# Mutating a helical minibinder against ArcR

The target is ArcR, a probable helix-turn-helix transcriptional regulator from Halobacterium salinarum. The site is a mostly helical surface, with some strand and loop, that mixes hydrophobic and charged side chains.

Target sequence: MDPEAANNGEPRRITSVLNAVEIIDAIKEHRGITLQELTTELDLTKATIHTYMATLRQVGIVEQDGDGTYQLGDWFVPVSNYARNSTDLYRLGREEIDKLATQTRHTAHLVTESDGRQIVLYESMGEESVTTEYHLRMRETPRKLHTSAAGKSILAFLPEGRRETLISEIEFGTESSTPIGSPDALREQLATVRDQGYAINDEEEIHGIRSIGAPIRGRTEDVAGAVSVTAPKTRLQNAEFAGEVPALVMEAANIIEVRLETA

Starting minibinder, 119 residues: SDPETLQEIVELFKEALELMEEAAELYEKGDLESVMRLVREMLGLVWRMQRLVRRLIEDSGNPELVRTAADLIRLMTQIARLLARLVRLYEKGDIEEVRELAEKMKELADKMEKLVERL

The two are predicted to dock like this:
């Protein structure tokens, strides 16, 4: 049945737009992709993909290297800046993230949620920050919410039906980033987050990395985003620092939340 | 309602003062594990206060009350941070820095009392 023919309360979907997005995603995931690789990744003919690429190149969304590899074009740089800078969460939160990074001396993040995935709106690096593969992932790839303290803070405060749907989509035990191994263990962590106001990620995503996060709730009792601090375990010391860092993260989240409610 | 929420805020403030007094006694005994427990309890009070501020916004949105309550949250959070820092300083034995933090905590408690009086 034609998915674009539905008129029972849902707008028609335009397949060519969805295909263009899939192509953009594939280029990003592969850090550049050839036409041949795209035909393997997508359910589209080589001729069809070539037509999409010609159009995307014409508008500057895609570029092609001298060896035939497609990359994302510079069109995205100003567009992404505008989209991020236009959000109330970024505008009202970024100064607090800078303060948090300075106070903790580690990396701080402002995170929002879209379609069940965390998106980093702003990152600030403190004096003792180190760049890790984790931080590169945070900036480039939306990840499922259970994988970080910021994401768990968001997940804990999503409406129950939506939270349970997202939990059902997790493949537990498929990587080292999920040490608890079951939906019920995750639910217990989320209940603790709701009770105490902050989340901990202790090497659950990447060995040697830990983080503290706290939710920023919105006007409609939905969560607007989260604040977090992330560092290598060797640099984020024991339970004493866990007391100081949770306090600072919760303070930042609360200030942003109040600004959102009173702006 | 605002009167009910304000009463809960006053009760949380009283709990915070009791925690500070207990933490001082435990610190003098060197029971740092218990002081860290009280730090986590103070964070719990901060979380409960944050929920009360949201109720003020939803009920009336009175800007003066919301601002005052948000300031209380900020001061309580600073208290929790200073208590955690005092635990670290216990091992170093820096008597002068401990005294400075204790004086700072007293100043914060006085500021919180004045804020509560405006509610």
């Amino acid at each position: 049945m034609d998915p674009e023919a539905a008129n029972n309360g849902e707008p028609r979907r335009i397949t060519s737009v969805l295909n263009a997005v899939e192509i953009i995603d594939a280029i990003k995931e592969h850090r550049g992709i050839t036409l041949q690789e795209l035909t393997t990744e997508l359910d589209l003919t080589k001729a069809t993909i070539h037509t999409y690429m010609a159009t995307l190149r014409q508008v500057g969304i895609v570029e092609q290297d001298g060896d035939g590899t497609y990359q994302l074009g510079d069109w995205f740089v100003p567009v992404s800046n505008y989209a991020r800078n236009s959000t109330d969460l970024y505008r009202l939160g970024r100064e607090e993230i800078d303060k948090l990074a300075t106070q903790t001396r580690h990396t701080a993040h402002l995170v929002t949620e879209s379609d069940g995935r965390q998106i980093v709106l702003y990152e600030s690096m403190g004096e003792e920050s180190v760049t890790t593969e984790y931080h590169l992932r945070m900036r480039e790839t939306p990840r499922k919410l259970h994988t970080s303290a910021a994401g768990k803070s968001i997940l804990a405060f999503l409406p129950e039906g939506r939270r349970e749907t997202l939990i059902s989509e997790i493949e537990f035990g498929t990587e080292s980033s999920t040490p608890i191994g079951s939906p019920d263990a995750l639910r217990e962590q989320l209940a603790t987050v709701r009770d105490q106001g902050y989340a901990i990620n202790d090497e659950e995503e990447i060995h040697g990395i830990r983080s503290i996060g706290a939710p920023i709730r919105g006007r409609t009792e939905d969560v607007a985003g989260a604040v977090s601090v992330t560092a290598p375990k060797t640099r984020l010391q024991n339970a004493e620092f866990a007391g100081e860092v949770p306090a600072l993260v919760m303070e930042a989240a609360n200030i942003i939340e109040v600004r959102l409610e009173t702006a | 309602s605002d009167p009910e929420t304000l009463q809960e805020i006053v009760e949380l403030f009283k709990e915070a003062l009791e925690l500070m007094e207990e933490a001082a006694e435990l610190y003098e005994k060197g029971d740092l594990e218990s002081v860290m427990r009280l730090v986590r309890e103070m964070l719990g009070l901060v979380w409960r206060m944050q929920r009360l501020v949201r109720r003020l916004i939803e009920d009336s949105g009175n800007p003066e009350l919301v601002r005052t309550a948000a300031d209380l949250i900020r001061l309580m959070t600073q208290i929790a941070r200073l208590l955690a820092r005092l635990v670290r300083l216990y091992e170093k034995g820096d008597i002068e820095e401990v005294r400075e933090l204790a004086e700072k905590m007293k100043e914060l408690a006085d500021k919180m009392e004045k804020l509560v009086e405006r509610l």

Every structure here is predicted, and every binding outcome is inferred from those models rather than measured. Each trial mutates the best design so far, the incumbent, and is judged against it.

## Binder helix 3 and the early part of helix 2

Trial 1 changes Met36 to Ile in helix 2 and Ala84 to Val in helix 3. The starting design cannot be placed reliably on ArcR, so neither old residue has assignable contacts. Should the pair be adopted, the target is predicted to be held slightly more weakly. The placement remains uncertain, leaving no structural explanation, and the start stays the incumbent.

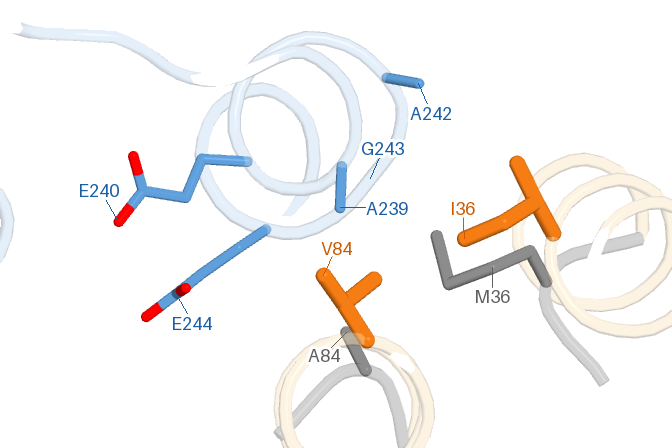
Ala84 to Val and Met36 to Ile, with old side chains gray, new ones orange, and target Ala239, Glu240, Ala242, Gly243 and Glu244 blue. Each close-up shows one of several predicted models, with close polar atoms joined by dashes; the text follows the consensus of the predictions, so the two can differ.

Trial 2 changes Arg81 to Met and Arg88 to Tyr, both in helix 3 and again without known partners. All told, this variant is expected to bind much as the start does. Giving up these positive charges does not settle the binder on the target, and neither mutation is kept.

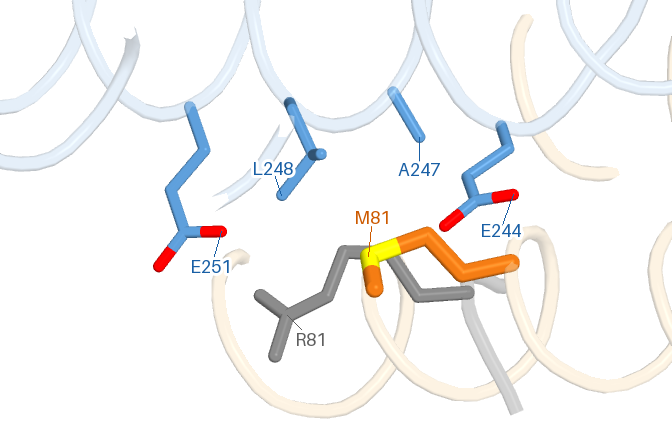
Arg81 to Met, with target Glu244, Ala247, Leu248 and Glu251.

Trial 3 changes Thr77 to Ala and Ala84 to Thr, on one face of helix 3, where contacts are still undefined. Computed against the incumbent, the outcome is strongly positive for binding. A well-defined complex appears. Ala77 grazes target Ala247 and Glu251, while Thr84 rests against target Ala239, Gly243 and Glu244 and hydrogen-bonds to the Glu244 backbone. The smaller residue at 77 may let the helices approach, and the threonine may steady them, but their contributions cannot be separated. Both carry forward.

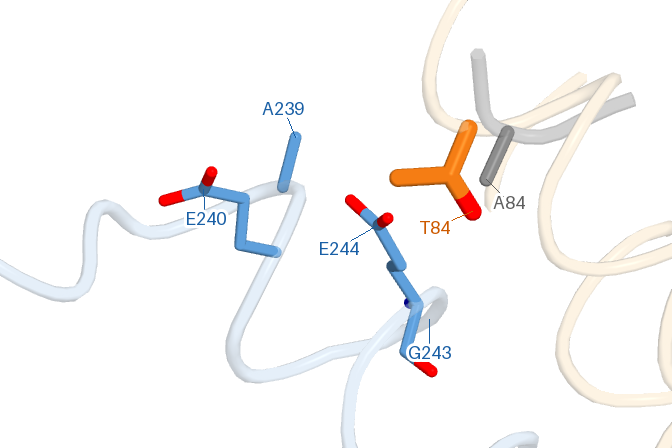
Ala84 to Thr, with target Ala239, Glu240, Gly243 and Glu244.

## The middle of helix 2 and the neighbouring helix 3

Trial 4 changes Arg51 to Tyr in helix 2, where the arginine only brushes target Arg217. Predicted binding under this mutation is severely impaired. The binder no longer has a dependable position, which so marginal a contact does not explain. Arg51 stays.

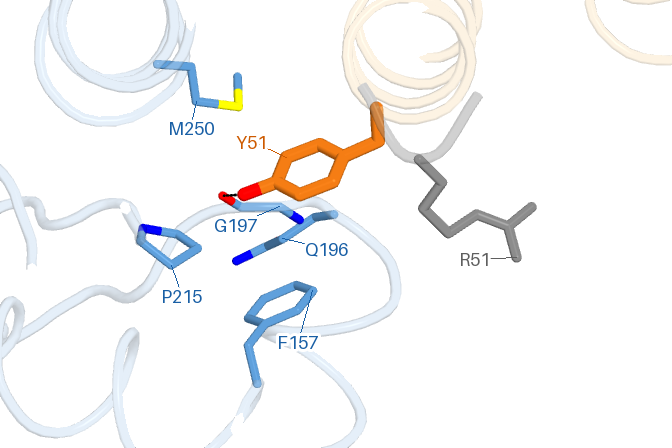
Arg51 to Tyr, with the old binder superposed on the new pose and target Phe157, Gln196, Gly197, Pro215 and Met250 drawn.

Trial 5 changes Trp47 to Met. The tryptophan lies among target Phe157, Gln196, Gly197, Pro215, Arg217 and Met250, and hydrogen-bonds to the backbone at Arg194 and Asp195. The Met47 variant is predicted to bind far worse, and its docking becomes uncertain. Methionine is hydrophobic, but it probably cannot replace a broad, rigid ring that also donates a hydrogen bond. Trp47 is retained.

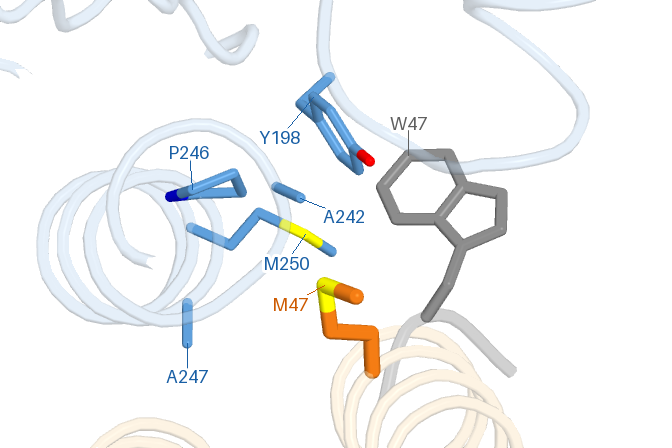
Trp47 to Met, with the old binder superposed on the new pose and target Tyr198, Ala242, Pro246, Ala247 and Met250 drawn.

Trial 6 changes Thr84 to Lys, replacing the residue that meets target Ala239 and Gly243 and bonds to the Glu244 backbone. What this does to modelled binding is weaken it greatly. No trustworthy complex remains to inspect, but I suspect lysine is too long for a spot so close to the target helix, despite the acidic neighbours. The incumbent stands.

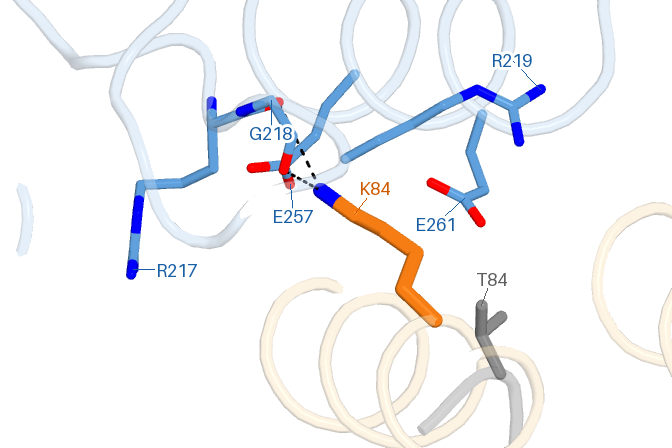
Thr84 to Lys, with the old binder superposed on the new pose and target Arg217, Gly218, Arg219, Glu257 and Glu261 drawn.

Trial 7 changes Gly44 to Arg in helix 2, where the glycine has no consistent partner. Should it be adopted, the target is expected to be held more tightly. Arg44 forms a salt bridge with target Asp195, although binder Thr84 loses its hydrogen bond to the target backbone. The new charge pair probably outweighs that loss, and replacing glycine may also stabilize the helix. This variant becomes the incumbent.

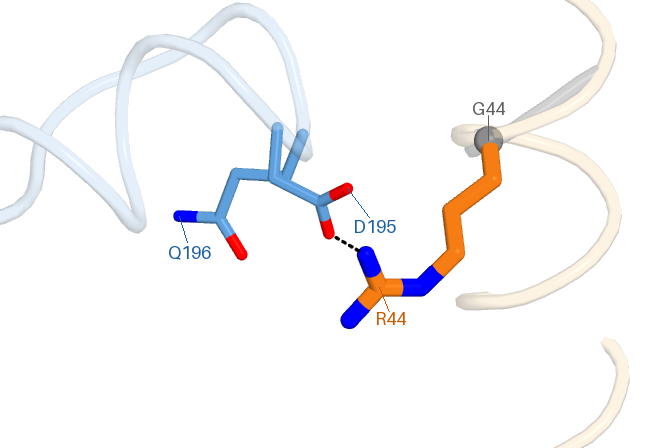
Gly44 to Arg, with target Asp195 and Gln196.

## Both ends of the helix 3 contact face

Trial 8 changes Ala70 to Phe, where the alanine just reaches target Asn254. All told, the modelled variant binds about as well as the incumbent. The ring lies against target Ile255 and Val258, and binder Arg44, Trp47 and Arg54 gain some packing. However, binder Ile57 loses contact with target Glu261, and binder Ile73 with target Asn254. The gains and losses seem to cancel, and the mutation is not kept.

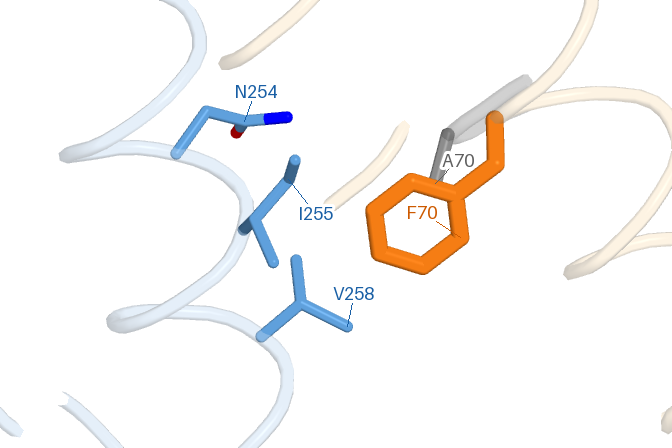
Ala70 to Phe, with target Asn254, Ile255 and Val258.

Trial 9 changes Thr84 to Lys again, now with Arg44 present. Here the threonine touches target Ala239, Gly243 and Glu244 without the hydrogen bond. Computed against the incumbent, the outcome is strongly negative for binding, and the binder's placement is again unreliable. Since the hydrogen bond is already absent, poor fit of the lysine is the likelier cause. Thr84 stays.

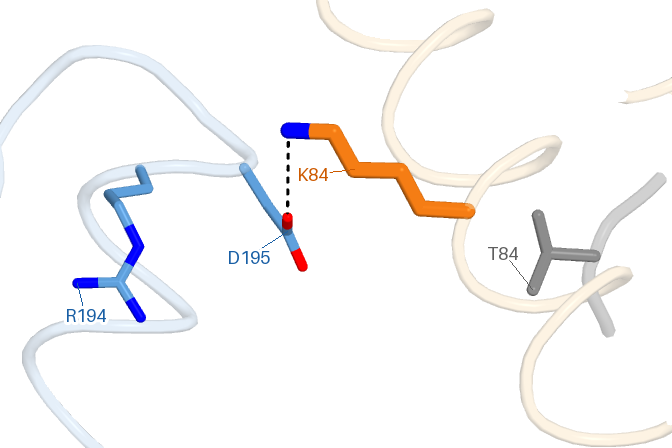
Thr84 to Lys, with the old binder superposed on the new pose and target Arg194 and Asp195 drawn.

Trial 10 changes Ala70 to Val, returning to the alanine that skims target Asn254. Predicted binding under this mutation is improved. Val70 sits against target Val258, and binder Ile57 now joins it there, though binder Ile73 again leaves target Asn254. Valine appears large enough to complete a small hydrophobic cluster without the wider rearrangement seen with phenylalanine. It carries forward.

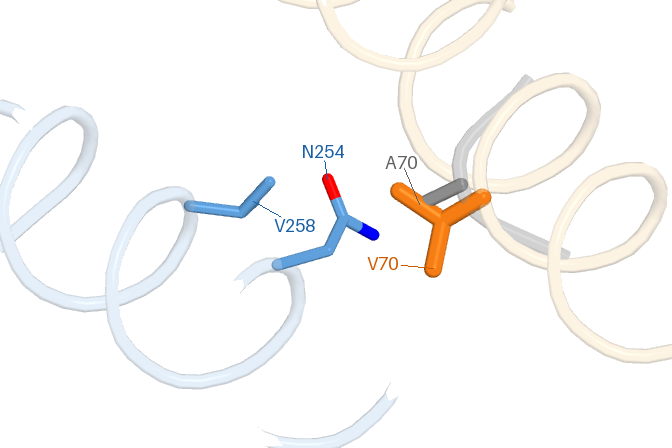
Ala70 to Val, with target Asn254 and Val258.

Trial 11 changes Val70 to Thr at that contact with target Val258. The Thr70 variant is predicted to bind far worse. Threonine makes only glancing contact with target Asn254 and Val258, and binder Ile57 slips off Val258. Binder Gln50 and Arg54 lose a hydrogen bond and a salt bridge respectively, while binder Arg51 approaches the like charge of target Arg217. Threonine and valine are nearly the same shape, so the likely problem is a hydroxyl where the cluster needs a methyl. Val70 stays.

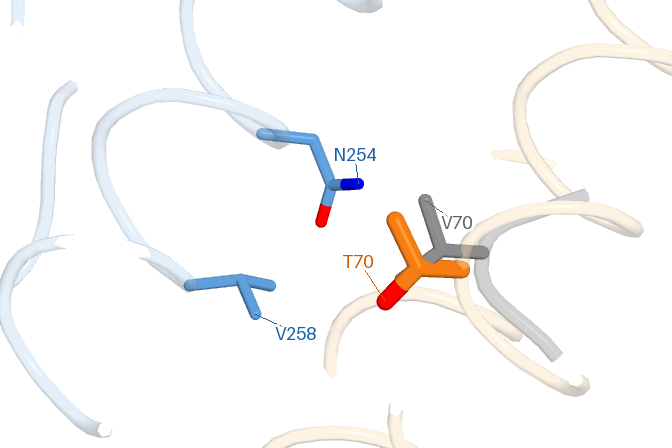
Val70 to Thr, with target Asn254 and Val258.

## Along the contact face of helix 2

Trial 12 changes Trp47 to Gln. In this incumbent the ring contacts target Phe157, Gln196, Gly197 and Met250 and bonds to the backbone at Arg194 and Asp195. What the mutation does to computed binding is weaken it sharply. Glutamine keeps the Arg194 bond and the Gly197 contact but loses the rest. Taken with the methionine result, this suggests that neither a donor nor a hydrophobic chain alone can stand in for the indole. The incumbent is unchanged.

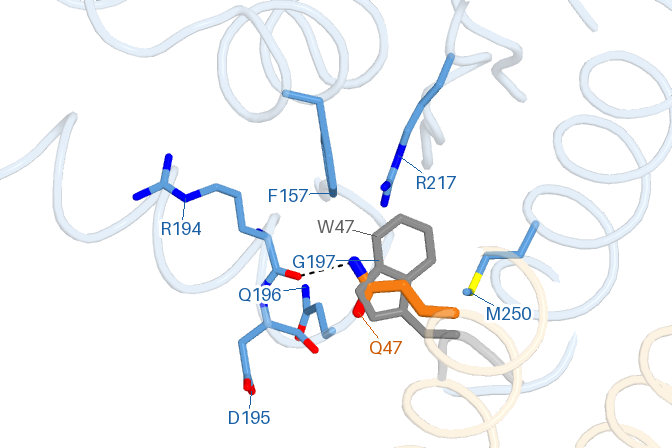
Trp47 to Gln, with target Phe157, Arg194, Asp195, Gln196, Gly197, Arg217 and Met250.

Trial 13 changes Gln50 to Leu. The glutamine hydrogen-bonds to the backbone of target Met250 and leans on target Asn254. Should leucine be adopted, the target is predicted to be held much more weakly. Leu50 still meets Asn254, but its side chain cannot make the bond. Binder Leu43 and Ile57 also lose packing, and a new salt bridge from binder Arg81 to target Glu244 apparently does not compensate. The glutamine probably helps hold helix 2 in register, and it stays.

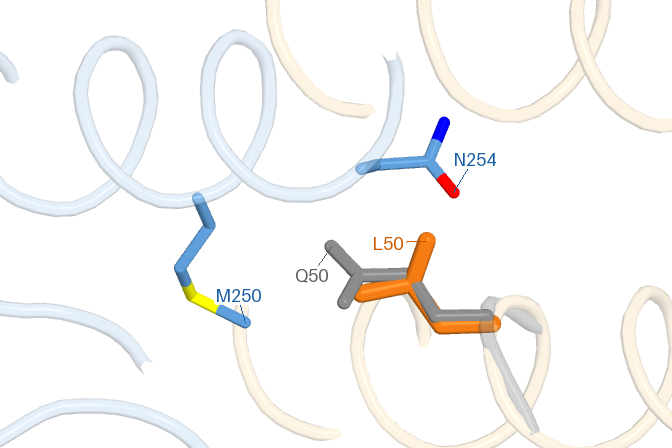
Gln50 to Leu, with target Met250 and Asn254.

Trial 14 changes Ile57 to Ser, where the isoleucine nestles against target Val258, Glu261 and Thr262. All told, this variant is expected to bind far more weakly. Serine scarcely reaches Glu261 and Thr262, and binder Glu58 comes near the like-charged Glu261. Farther away, binder Leu43 leaves target Met250, and binder Arg85 loses its salt bridge to target Glu244. Removing hydrophobic bulk here plausibly loosens the whole interface, and the mutation is not kept.

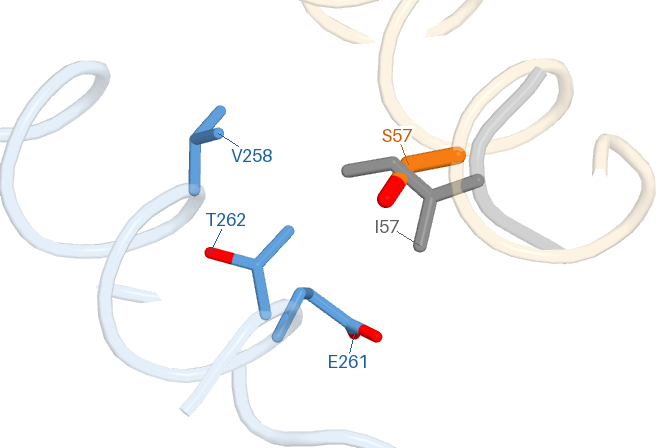
Ile57 to Ser, with target Val258, Glu261 and Thr262.

## The interface as a whole

The best design in the series is the trial 10 variant, carrying Gly44 to Arg, Ala70 to Val, Thr77 to Ala and Ala84 to Thr. Its interface is modelled with confidence, and it is predicted to bind far better than the start.

Final sequence: SDPETLQEIVELFKEALELMEEAAELYEKGDLESVMRLVREMLRLVWRMQRLVRRLIEDSGNPELVRTAVDLIRLMAQIARLLTRLVRLYEKGDIEEVRELAEKMKELADKMEKLVERL

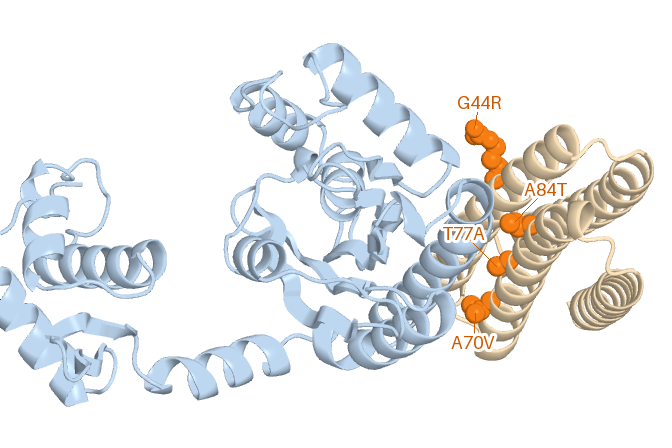
The whole final complex, with the target pale blue, the binder pale orange, and side chains that differ from the start as orange spheres.

On binder helix 2, the predictions favor tryptophan at 47, spanning target Phe157 and Met250, and glutamine at 50, with both side chains hydrogen-bonded to the target backbone. They also favor arginine at 44, opposite target Asp195. Around target Val258 they prefer branched hydrophobic residues, Ile57 from helix 2 and Val70 from helix 3. Farther along helix 3 they favor the compact combination of Ala77 and Thr84. Binder Arg54, Arg85 and Arg88 pair with target glutamates in the final model, although no trial isolates their worth.

The predictions argue against trading the indole at 47 for methionine or glutamine, removing the hydrogen bond at 50, putting small polar residues at 57 or 70, or placing lysine at 84. Tyrosine at 51 is also disfavored, for reasons the contacts leave open. An aromatic ring at 70 brings no predicted gain over alanine, so a close fit there appears to matter more than bulk.